Scientist: The target is thioredoxin domain-containing protein 17 from Phthiraptera, possibly one domain of it: MVTEVHVDGYDALNELLHSLNPETKLVLYFAGQVNDKGENWCPDCQAAEPIVKEVLEECSKKNFTFIHVSVGSREEWKDPNCKFRTDERFKLTSVPTLIKFHSVERLNDIECQDKENIRMLFEDL

The starting design is a minibinder: GRVKVLRIARSNKPLAERAADLRRRAESAYKMRIADGIMPMKIVRDENGELEGVELQFPEGTEVTESVIEETVRVVRSLFGDDMEYVELEEVDQ

Modelled complex:
Amino acid sequence: MVTEVHVDGYDALNELLHSLNPETKLVLYFAGQVNDKGENWCPDCQAAEPIVKEVLEECSKKNFTFIHVSVGSREEWKDPNCKFRTDERFKLTSVPTLIKFHSVERLNDIECQDKENIRMLFEDL
Amino acid sequence: GRVKVLRIARSNKPLAERAADLRRRAESAYKMRIADGIMPMKIVRDENGELEGVELQFPEGTEVTESVIEETVRVVRSLFGDDMEYVELEEVDQ
């Protein structure tokens, strides 16, 4: 079973990562903030969301934690001092981004819109 | 309305006594998917910043059965460690 957690912002993510069981297999999904209607200010995030959800639903026999991280508003994301861009663990240049944590494997914004890329990322989890 | 709050903590911690101070701070920055729902989760820390427990708030009117509690505790253990235990299910005003 895949455990799904949603986290709002850098500080909350950082604290969660410090509290998690160190043996937990983690995938981090970084995306723009959604409004009350479920609309993402980021078009690539809006396109990727149903695709990522579909692949997650295929993972009923897997056992990892999927963390959906909101990077905040478009204004917060565009700030060059945004901590998601500067933190050595993430070094984000685009959203959406998928990272297999404790691995060099990641998918950029375009790659997250292809089901086969996501399936390959999750294959050994 | 009245909602149900499930408290899960590391063994031997009276989480309910400490949660009040943490409630003052800010809105929950976490949500967790349980069954068909997503619900707010607060992470409760001690004075050293170490994890003591979590609080999960079920939507108003939710029937919180024993099986839902057991599933929730299992998920919390998988995230935060096997020493996480059920403490209480409290009904509170929102």

All structures and effects on binding here come from computation, not experiment.

The first round makes two changes to the binder, I43Q and L79A. Ile43 only brushes the target's Leu16, while the helical Leu79 sits against its Thr3, Val5, Leu20 and Thr65, with a backbone hydrogen bond to Asn21. What happens?

Colleague: Predicted affinity decreases sharply, and the binder cannot be placed reliably. Alanine is probably too short to cover that largely nonpolar patch, though Gln43 may share the blame. The starting design remains the baseline.

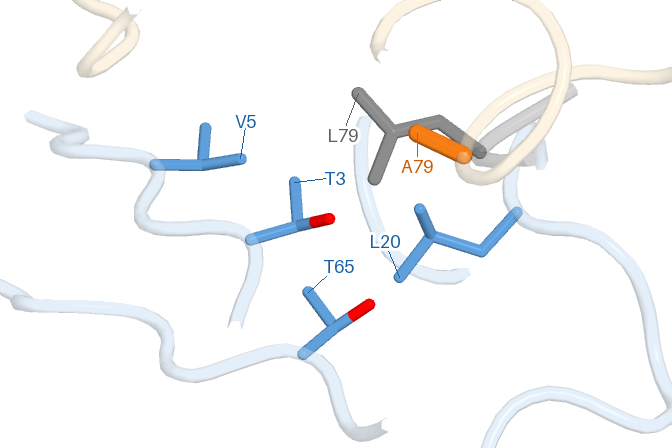
L79A beside the target's Thr3, Val5, Leu20 and Thr65, with the old side chain gray, the new one orange and target residues blue. These views use one predicted model apiece and draw its polar contacts as dashes; only those that persist from model to model count as bonds in the text.

Scientist: What about L79A with M32N and S78P? Met32 grazes the target's Glu4, and Ser78 its Thr3, Asn21 and Thr24.

Colleague: Again predicted affinity is far lower, with no dependable binding arrangement. Besides the shortened side chain at 79, proline may distort the helix carrying it.

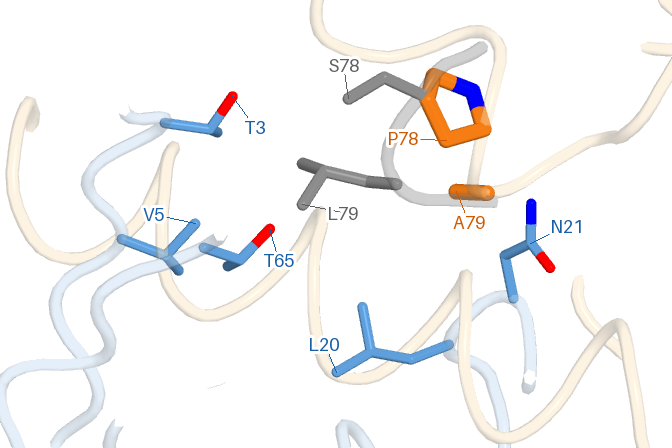
L79A and S78P, overlaid on the baseline pose, near the target's Thr3, Val5, Leu20, Asn21 and Thr65.

Scientist: Next come R33D and L79Q. Arg33, on a binder strand, meets the target's Glu4 through backbone hydrogen bonding, packing and a salt bridge.

Colleague: Predicted affinity decreases. Asp33 makes no lasting contact, plausibly because Glu4 repels it. Gln79 keeps the target's Thr3, Thr65 and Asn21, even hydrogen bonding to Thr65, but gives up the nonpolar Val5 and Leu20. The binder's Ile43 settles against Leu16, yet the baseline stands.

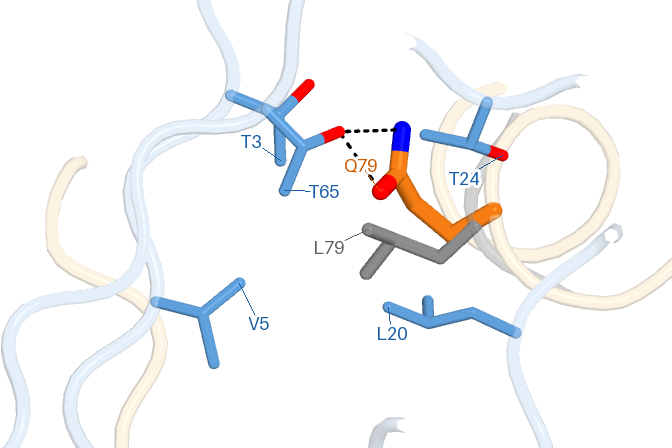
L79Q with the target's Thr3, Val5, Leu20, Thr24 and Thr65.

Scientist: And R45A with F80Q? Arg45 lies along the target's Glu15, forming a salt bridge and hydrogen bonding to its backbone and to Ser19. Phe80 rests on the target's Leu16, Ser19 and Leu20.

Colleague: There is a large decrease in predicted affinity, and the pose becomes uncertain. The pair removes both a complementary charge and an aromatic cover for the target helix's leucines, so either loss could be responsible.

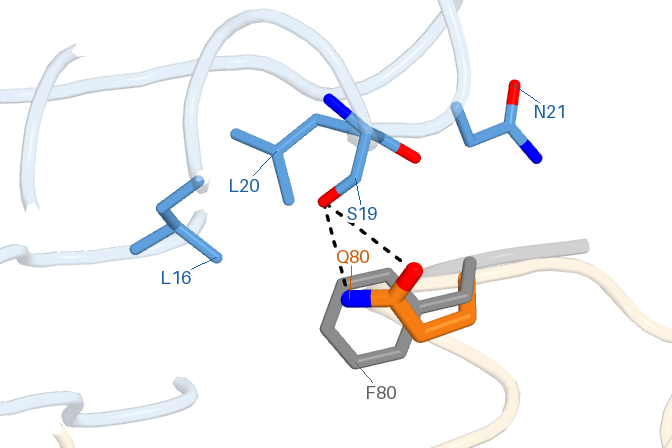
F80Q with the target's Leu16, Ser19, Leu20 and Asn21.

Scientist: Now P40L, in a strand, and V87P, in a loop. Neither original residue keeps contact with the target.

Colleague: Predicted affinity increases, making this the baseline. The new residues don't engage the target either. Elsewhere, the binder's Ser28, Tyr30 and Ile43 gain packing against the target's Ala12, Val5 and Leu16 respectively, while binder Ala29 loses a backbone bond to Asp8. The effect is presumably indirect, perhaps because leucine suits a strand better than proline.

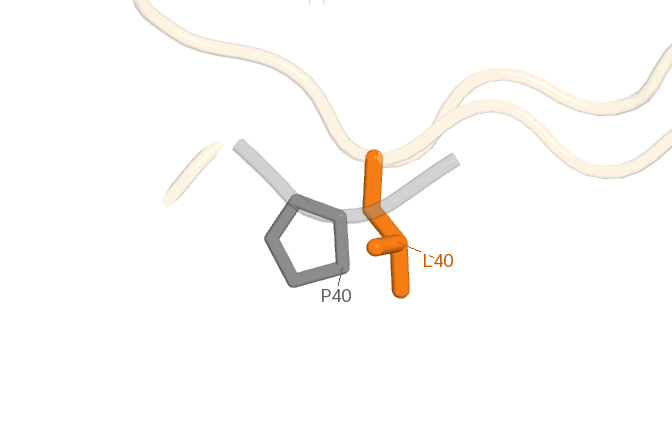
P40L, with no target residue close enough to draw.

Scientist: How do S28M and I43K fare? The loop residue Ser28 now touches the target's Ala12, and Ile43 its Leu16.

Colleague: Predicted affinity is much lower, and no convincing complex emerges. Lysine may bring an unwelcome charge up against Leu16, but its effect can't be separated from the methionine's.

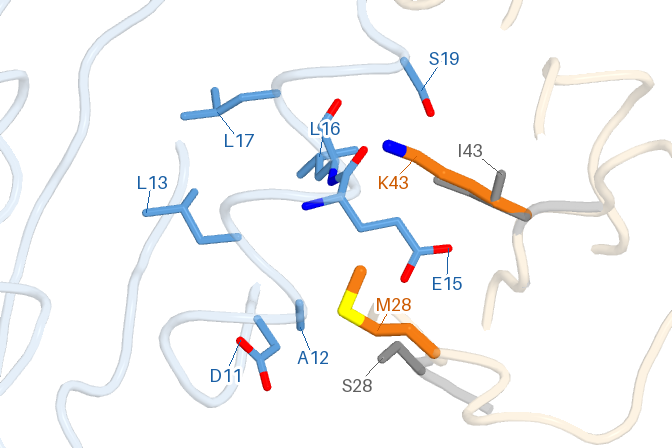
S28M and I43K, overlaid on the baseline pose, near the target's Asp11, Ala12, Glu15, Leu16 and Ser19.

Scientist: Take Y30M, I43S and L79M. The strand residue Tyr30 spans the target's Val5, Val7, Ala12 and Leu16 and hydrogen bonds to Ala12's backbone. Ile43 meets Leu16, and Leu79 meets Thr3, Leu20, Thr65 and Asn21.

Colleague: This variant's predicted affinity is lower. Met30 retains the valines and Leu16 but loses Ala12. Ser43 trades Leu16 for a hydrogen bond to Glu15, and Met79 holds only Leu20 and Asn21. Although the binder's Leu51 gains the target's Ser19, the likely problem is thinner packing overall.

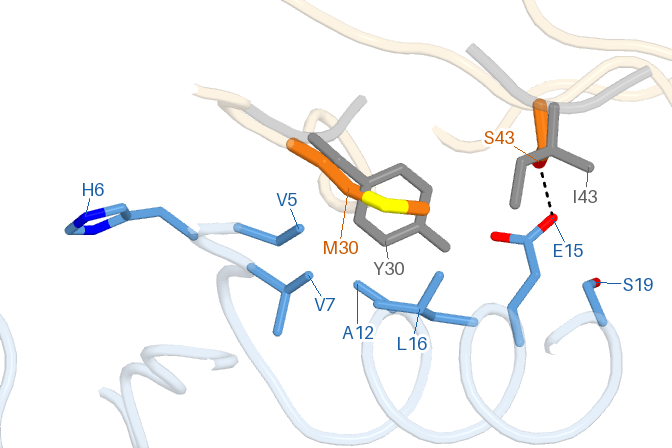
Y30M and I43S with the target's Val5, His6, Val7, Ala12, Glu15, Leu16 and Ser19.

Scientist: What if those same Tyr30 and Leu79 positions take Y30I and L79F, along with L51H? Leu51, in a loop, only skims the target's Ser19.

Colleague: Predicted affinity decreases here too. Phe79 reaches widely, to the target's Val5, Leu16, Leu20, Thr24 and Thr65, and His51 leans on Ser19. But Ile30 keeps only Val7, and the binder's Ile43 slides off Leu16. Isoleucine probably can't bridge the target's strand and helix as tyrosine does. The baseline is unchanged.

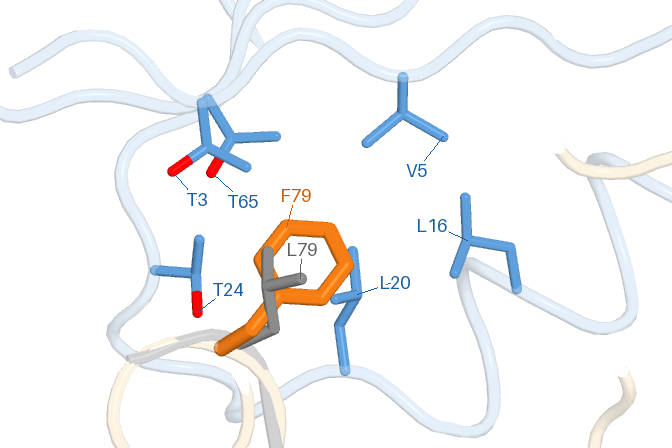
L79F with the target's Thr3, Val5, Leu16, Leu20, Thr24 and Thr65.

Scientist: Then S28G, R33Y and F80H? Ser28 touches the target's Ala12, Arg33 pairs with Glu4's backbone, and Phe80 covers Leu16, Ser19 and Leu20.

Colleague: Predicted affinity decreases steeply, leaving no trustworthy pose. Histidine is smaller and more polar than phenylalanine and may suit those leucines poorly, though the other changes could matter as much.

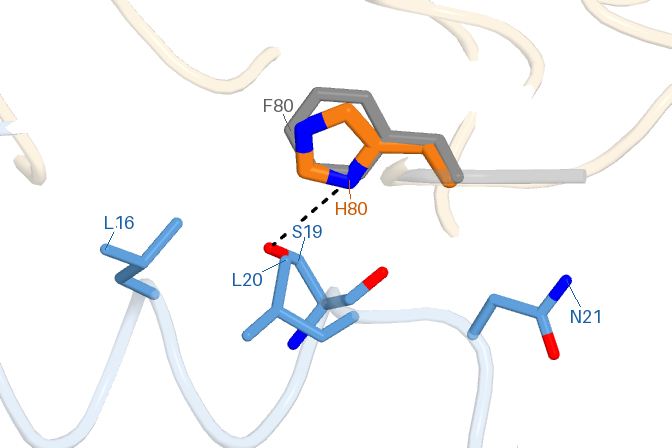
F80H with the target's Leu16, Ser19, Leu20 and Asn21.

Scientist: The next round combines A35S, G37N and S78T. Ala35 and Gly37 have no persistent target contact, while Ser78 has a backbone hydrogen bond to the target's Thr24.

Colleague: Predicted affinity is higher, so all three enter the baseline. Thr78 keeps that bond, Ser35 just reaches the target's Met1, and Asn37 stays clear. The binder's Lys31 and Met32 gain packing with His6 and Thr3 respectively, while Leu79 lets go of Thr3. The paired strands may fit more snugly, but no single change can be credited.

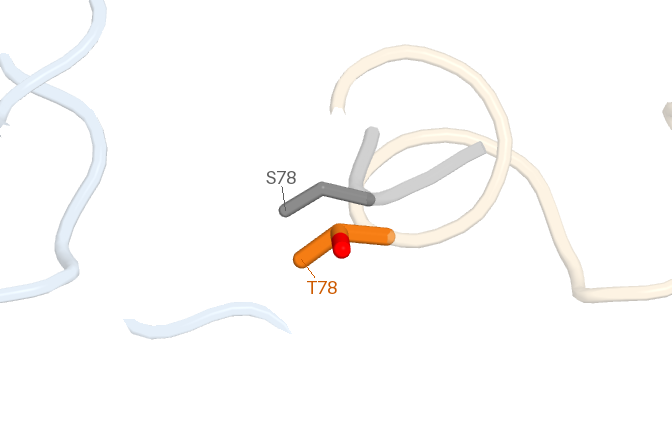
S78T, with no target residue near enough to show.

Scientist: What about M32H and L79S? Met32 now lies against the target's Thr3 and Val5, and Leu79 against Leu20 and Thr65, still bonded to Asn21.

Colleague: That gives far lower predicted affinity and an unresolved placement. Both changes put polar groups where nonpolar ones sat, and serine probably leaves Leu20 uncovered.

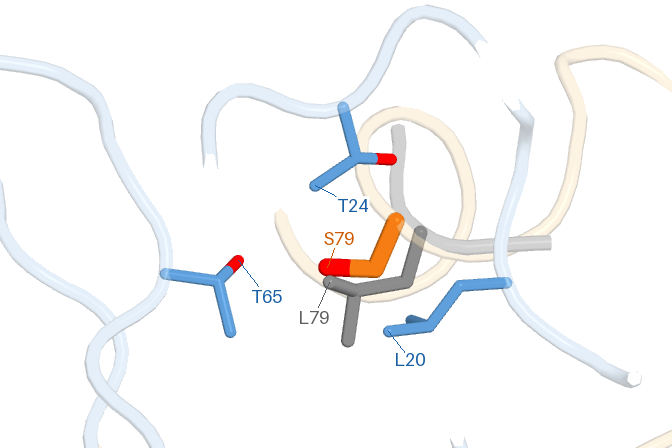
L79S with the target's Leu20, Thr24 and Thr65.

Scientist: And M32G alone, at that same spot beside the target's Thr3 and Val5?

Colleague: Predicted affinity decreases greatly. Gly32 makes only glancing contact with the target's His6. The binder's Leu79 regains Thr3, but Ser28 loses Ala12 and a hydrogen bond to Glu15, and Tyr30 loses its bond to Ala12. Such spreading losses suggest that flexible glycine unsettles the strand itself.

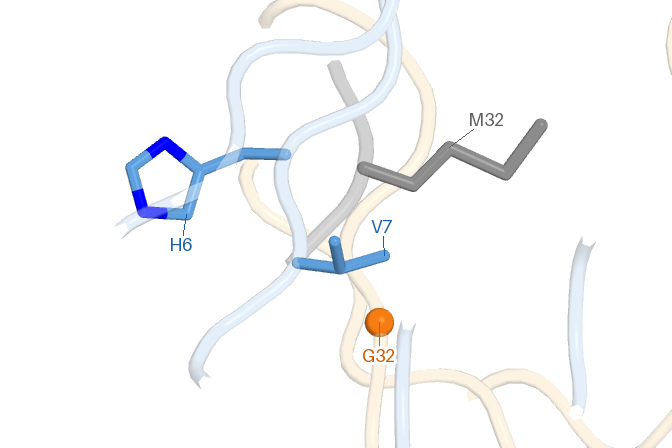
M32G near the target's His6 and Val7, with the baseline binder overlaid on the variant's pose.

Scientist: Next are K31G and M41I, both in strands. Lys31 rests against the target's His6 and pairs with its backbone; Met41 brushes Leu16.

Colleague: Predicted affinity is lower, and the binder shifts. Gly31 now pairs with the target's Asp8, and Arg33 with His6, so the strands appear to slip in register. Tyr30 loses the target's Val7, and Ile41 has no stable contact. Glycine may loosen the pairing, though it isn't tested alone.

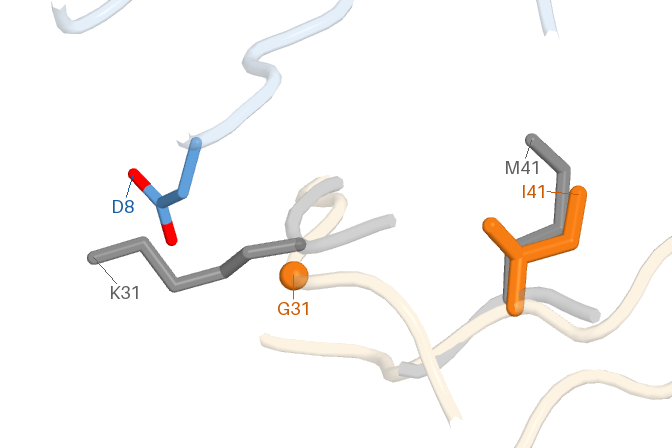
K31G and M41I near the target's Asp8, with the baseline binder overlaid on the variant's pose.

Scientist: How about E71P, F80L and G81I? Glu71 grazes the target's Met1 and Gly81 its Asn21, while Phe80 covers Leu16, Ser19 and Leu20.

Colleague: The decrease in predicted affinity is large, and the binder finds no reliable position. Proline could break the helix, leucine offers less surface than the ring, and isoleucine may strain the following turn. These can't be told apart.

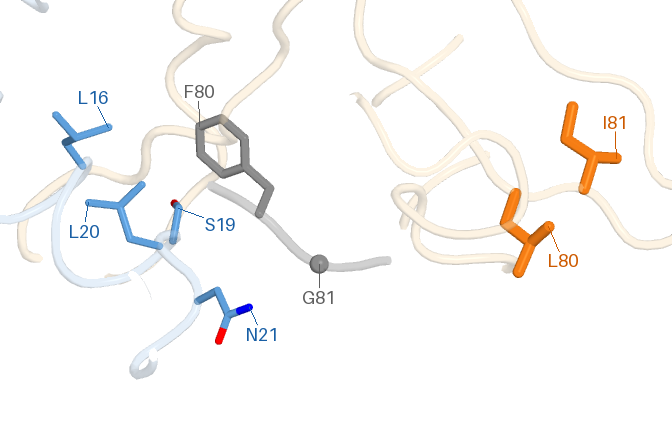
F80L and G81I, overlaid on the baseline pose, near the target's Leu16, Ser19, Leu20 and Asn21.

Scientist: What does I38E do? Ile38 is a strand residue with no regular target contact.

Colleague: Predicted affinity increases, and the change joins the baseline. Glu38 doesn't engage the target either, and the binder's Met32 even loses Thr3. The contacts don't explain this result.

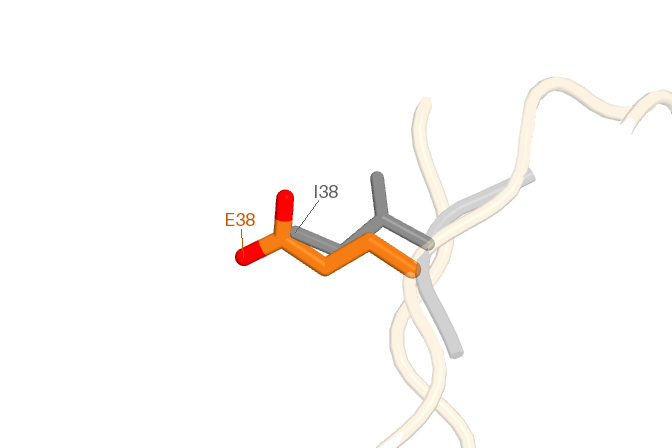
I38E, with no target residue within drawing range.

Scientist: Now Y30F with K31G. Tyr30 still spans the target's Val5, Val7, Ala12 and Leu16, hydrogen bonding to Ala12, and Lys31 pairs with His6.

Colleague: Here predicted affinity is much lower. Phe30 keeps Val7, Ala12 and Leu16 but loses Val5 and the hydrogen bond, while Gly31 still pairs with His6. The missing hydroxyl may matter, but so may another glycine in this strand.

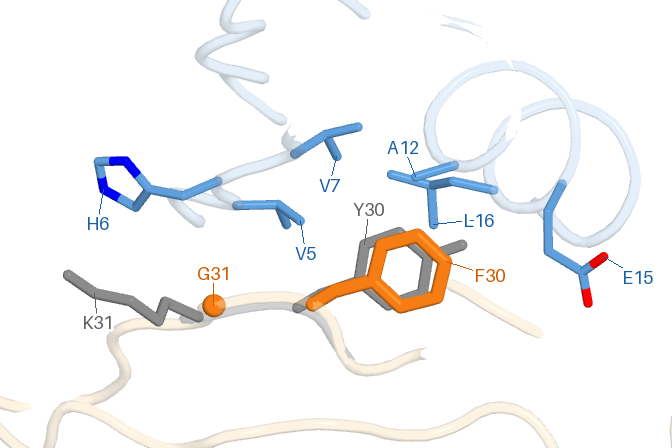
Y30F and K31G with the target's Val5, His6, Val7, Ala12, Glu15 and Leu16.

Scientist: And S28F with M32A? Ser28 hydrogen bonds to the target's Glu15, and Met32 touches its Val5.

Colleague: Predicted affinity increases, so both are kept. Phe28 lies across the target's Asp11, Ala12 and Glu15, while Ala32 only skims Glu4 and Val5. The binder's Asp36 gains Met1 and Ile43 gains Ser19, though Phe80 loses Leu16. The ring's broad contact plausibly helps, but it isn't isolated. Tolerating alanine suggests that position 32 needs backbone stability more than a long side chain.

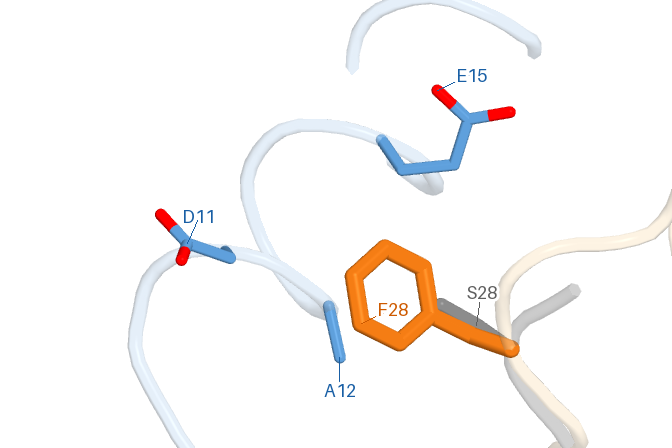
S28F with the target's Asp11, Ala12 and Glu15.

Scientist: Which design is best overall?

Colleague: That last one, carrying S28F, M32A, A35S, G37N, I38E, P40L, S78T and V87P. Its predicted affinity is far higher than the starting design's, and its interface is modelled with confidence.

Its sequence is: GRVKVLRIARSNKPLAERAADLRRRAEFAYKARISDNEMLMKIVRDENGELEGVELQFPEGTEVTESVIEETVRVVRTLFGDDMEYPELEEVDQ

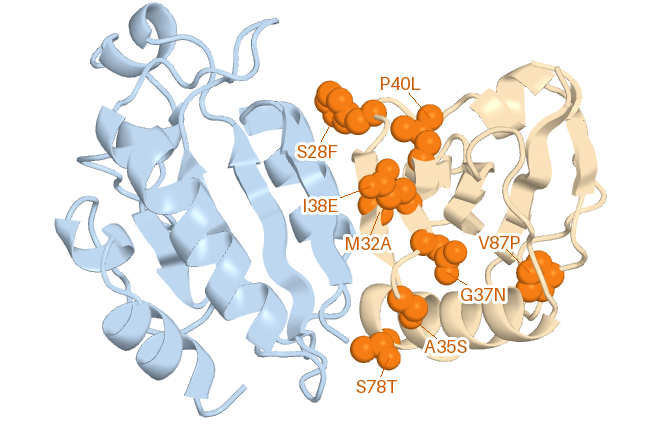
The final complex, with the target pale blue, the binder pale orange and side chains that differ from the start as orange spheres.

Scientist: So what does this target want from a binder?

Colleague: The predictions favor a steady strand along the target's own, with binder positions 31 and 33 pairing with the backbones of His6 and Glu4. Beside it, they favor tyrosine at 30, bridging the target's Val5, Val7, Ala12 and Leu16 and hydrogen bonding to the helix backbone.

Along that target helix, the preferred binder residues are an aromatic at 28 over Ala12, nonpolar Ile43 against Leu16, and positively charged Arg45 for Glu15 and Ser19. Leu79 and Phe80 supply nonpolar bulk around the target's Leu20. Most of these preferences rest on combined changes, so their individual weights are uncertain.

The predictions argue against glycine at 31 or 32, a negative charge at 33 facing Glu4, small or polar residues at 43, 79 and 80, and proline in the binder's contacting helix. Positions away from the target deserve attention too, since changes there can raise predicted affinity without touching it.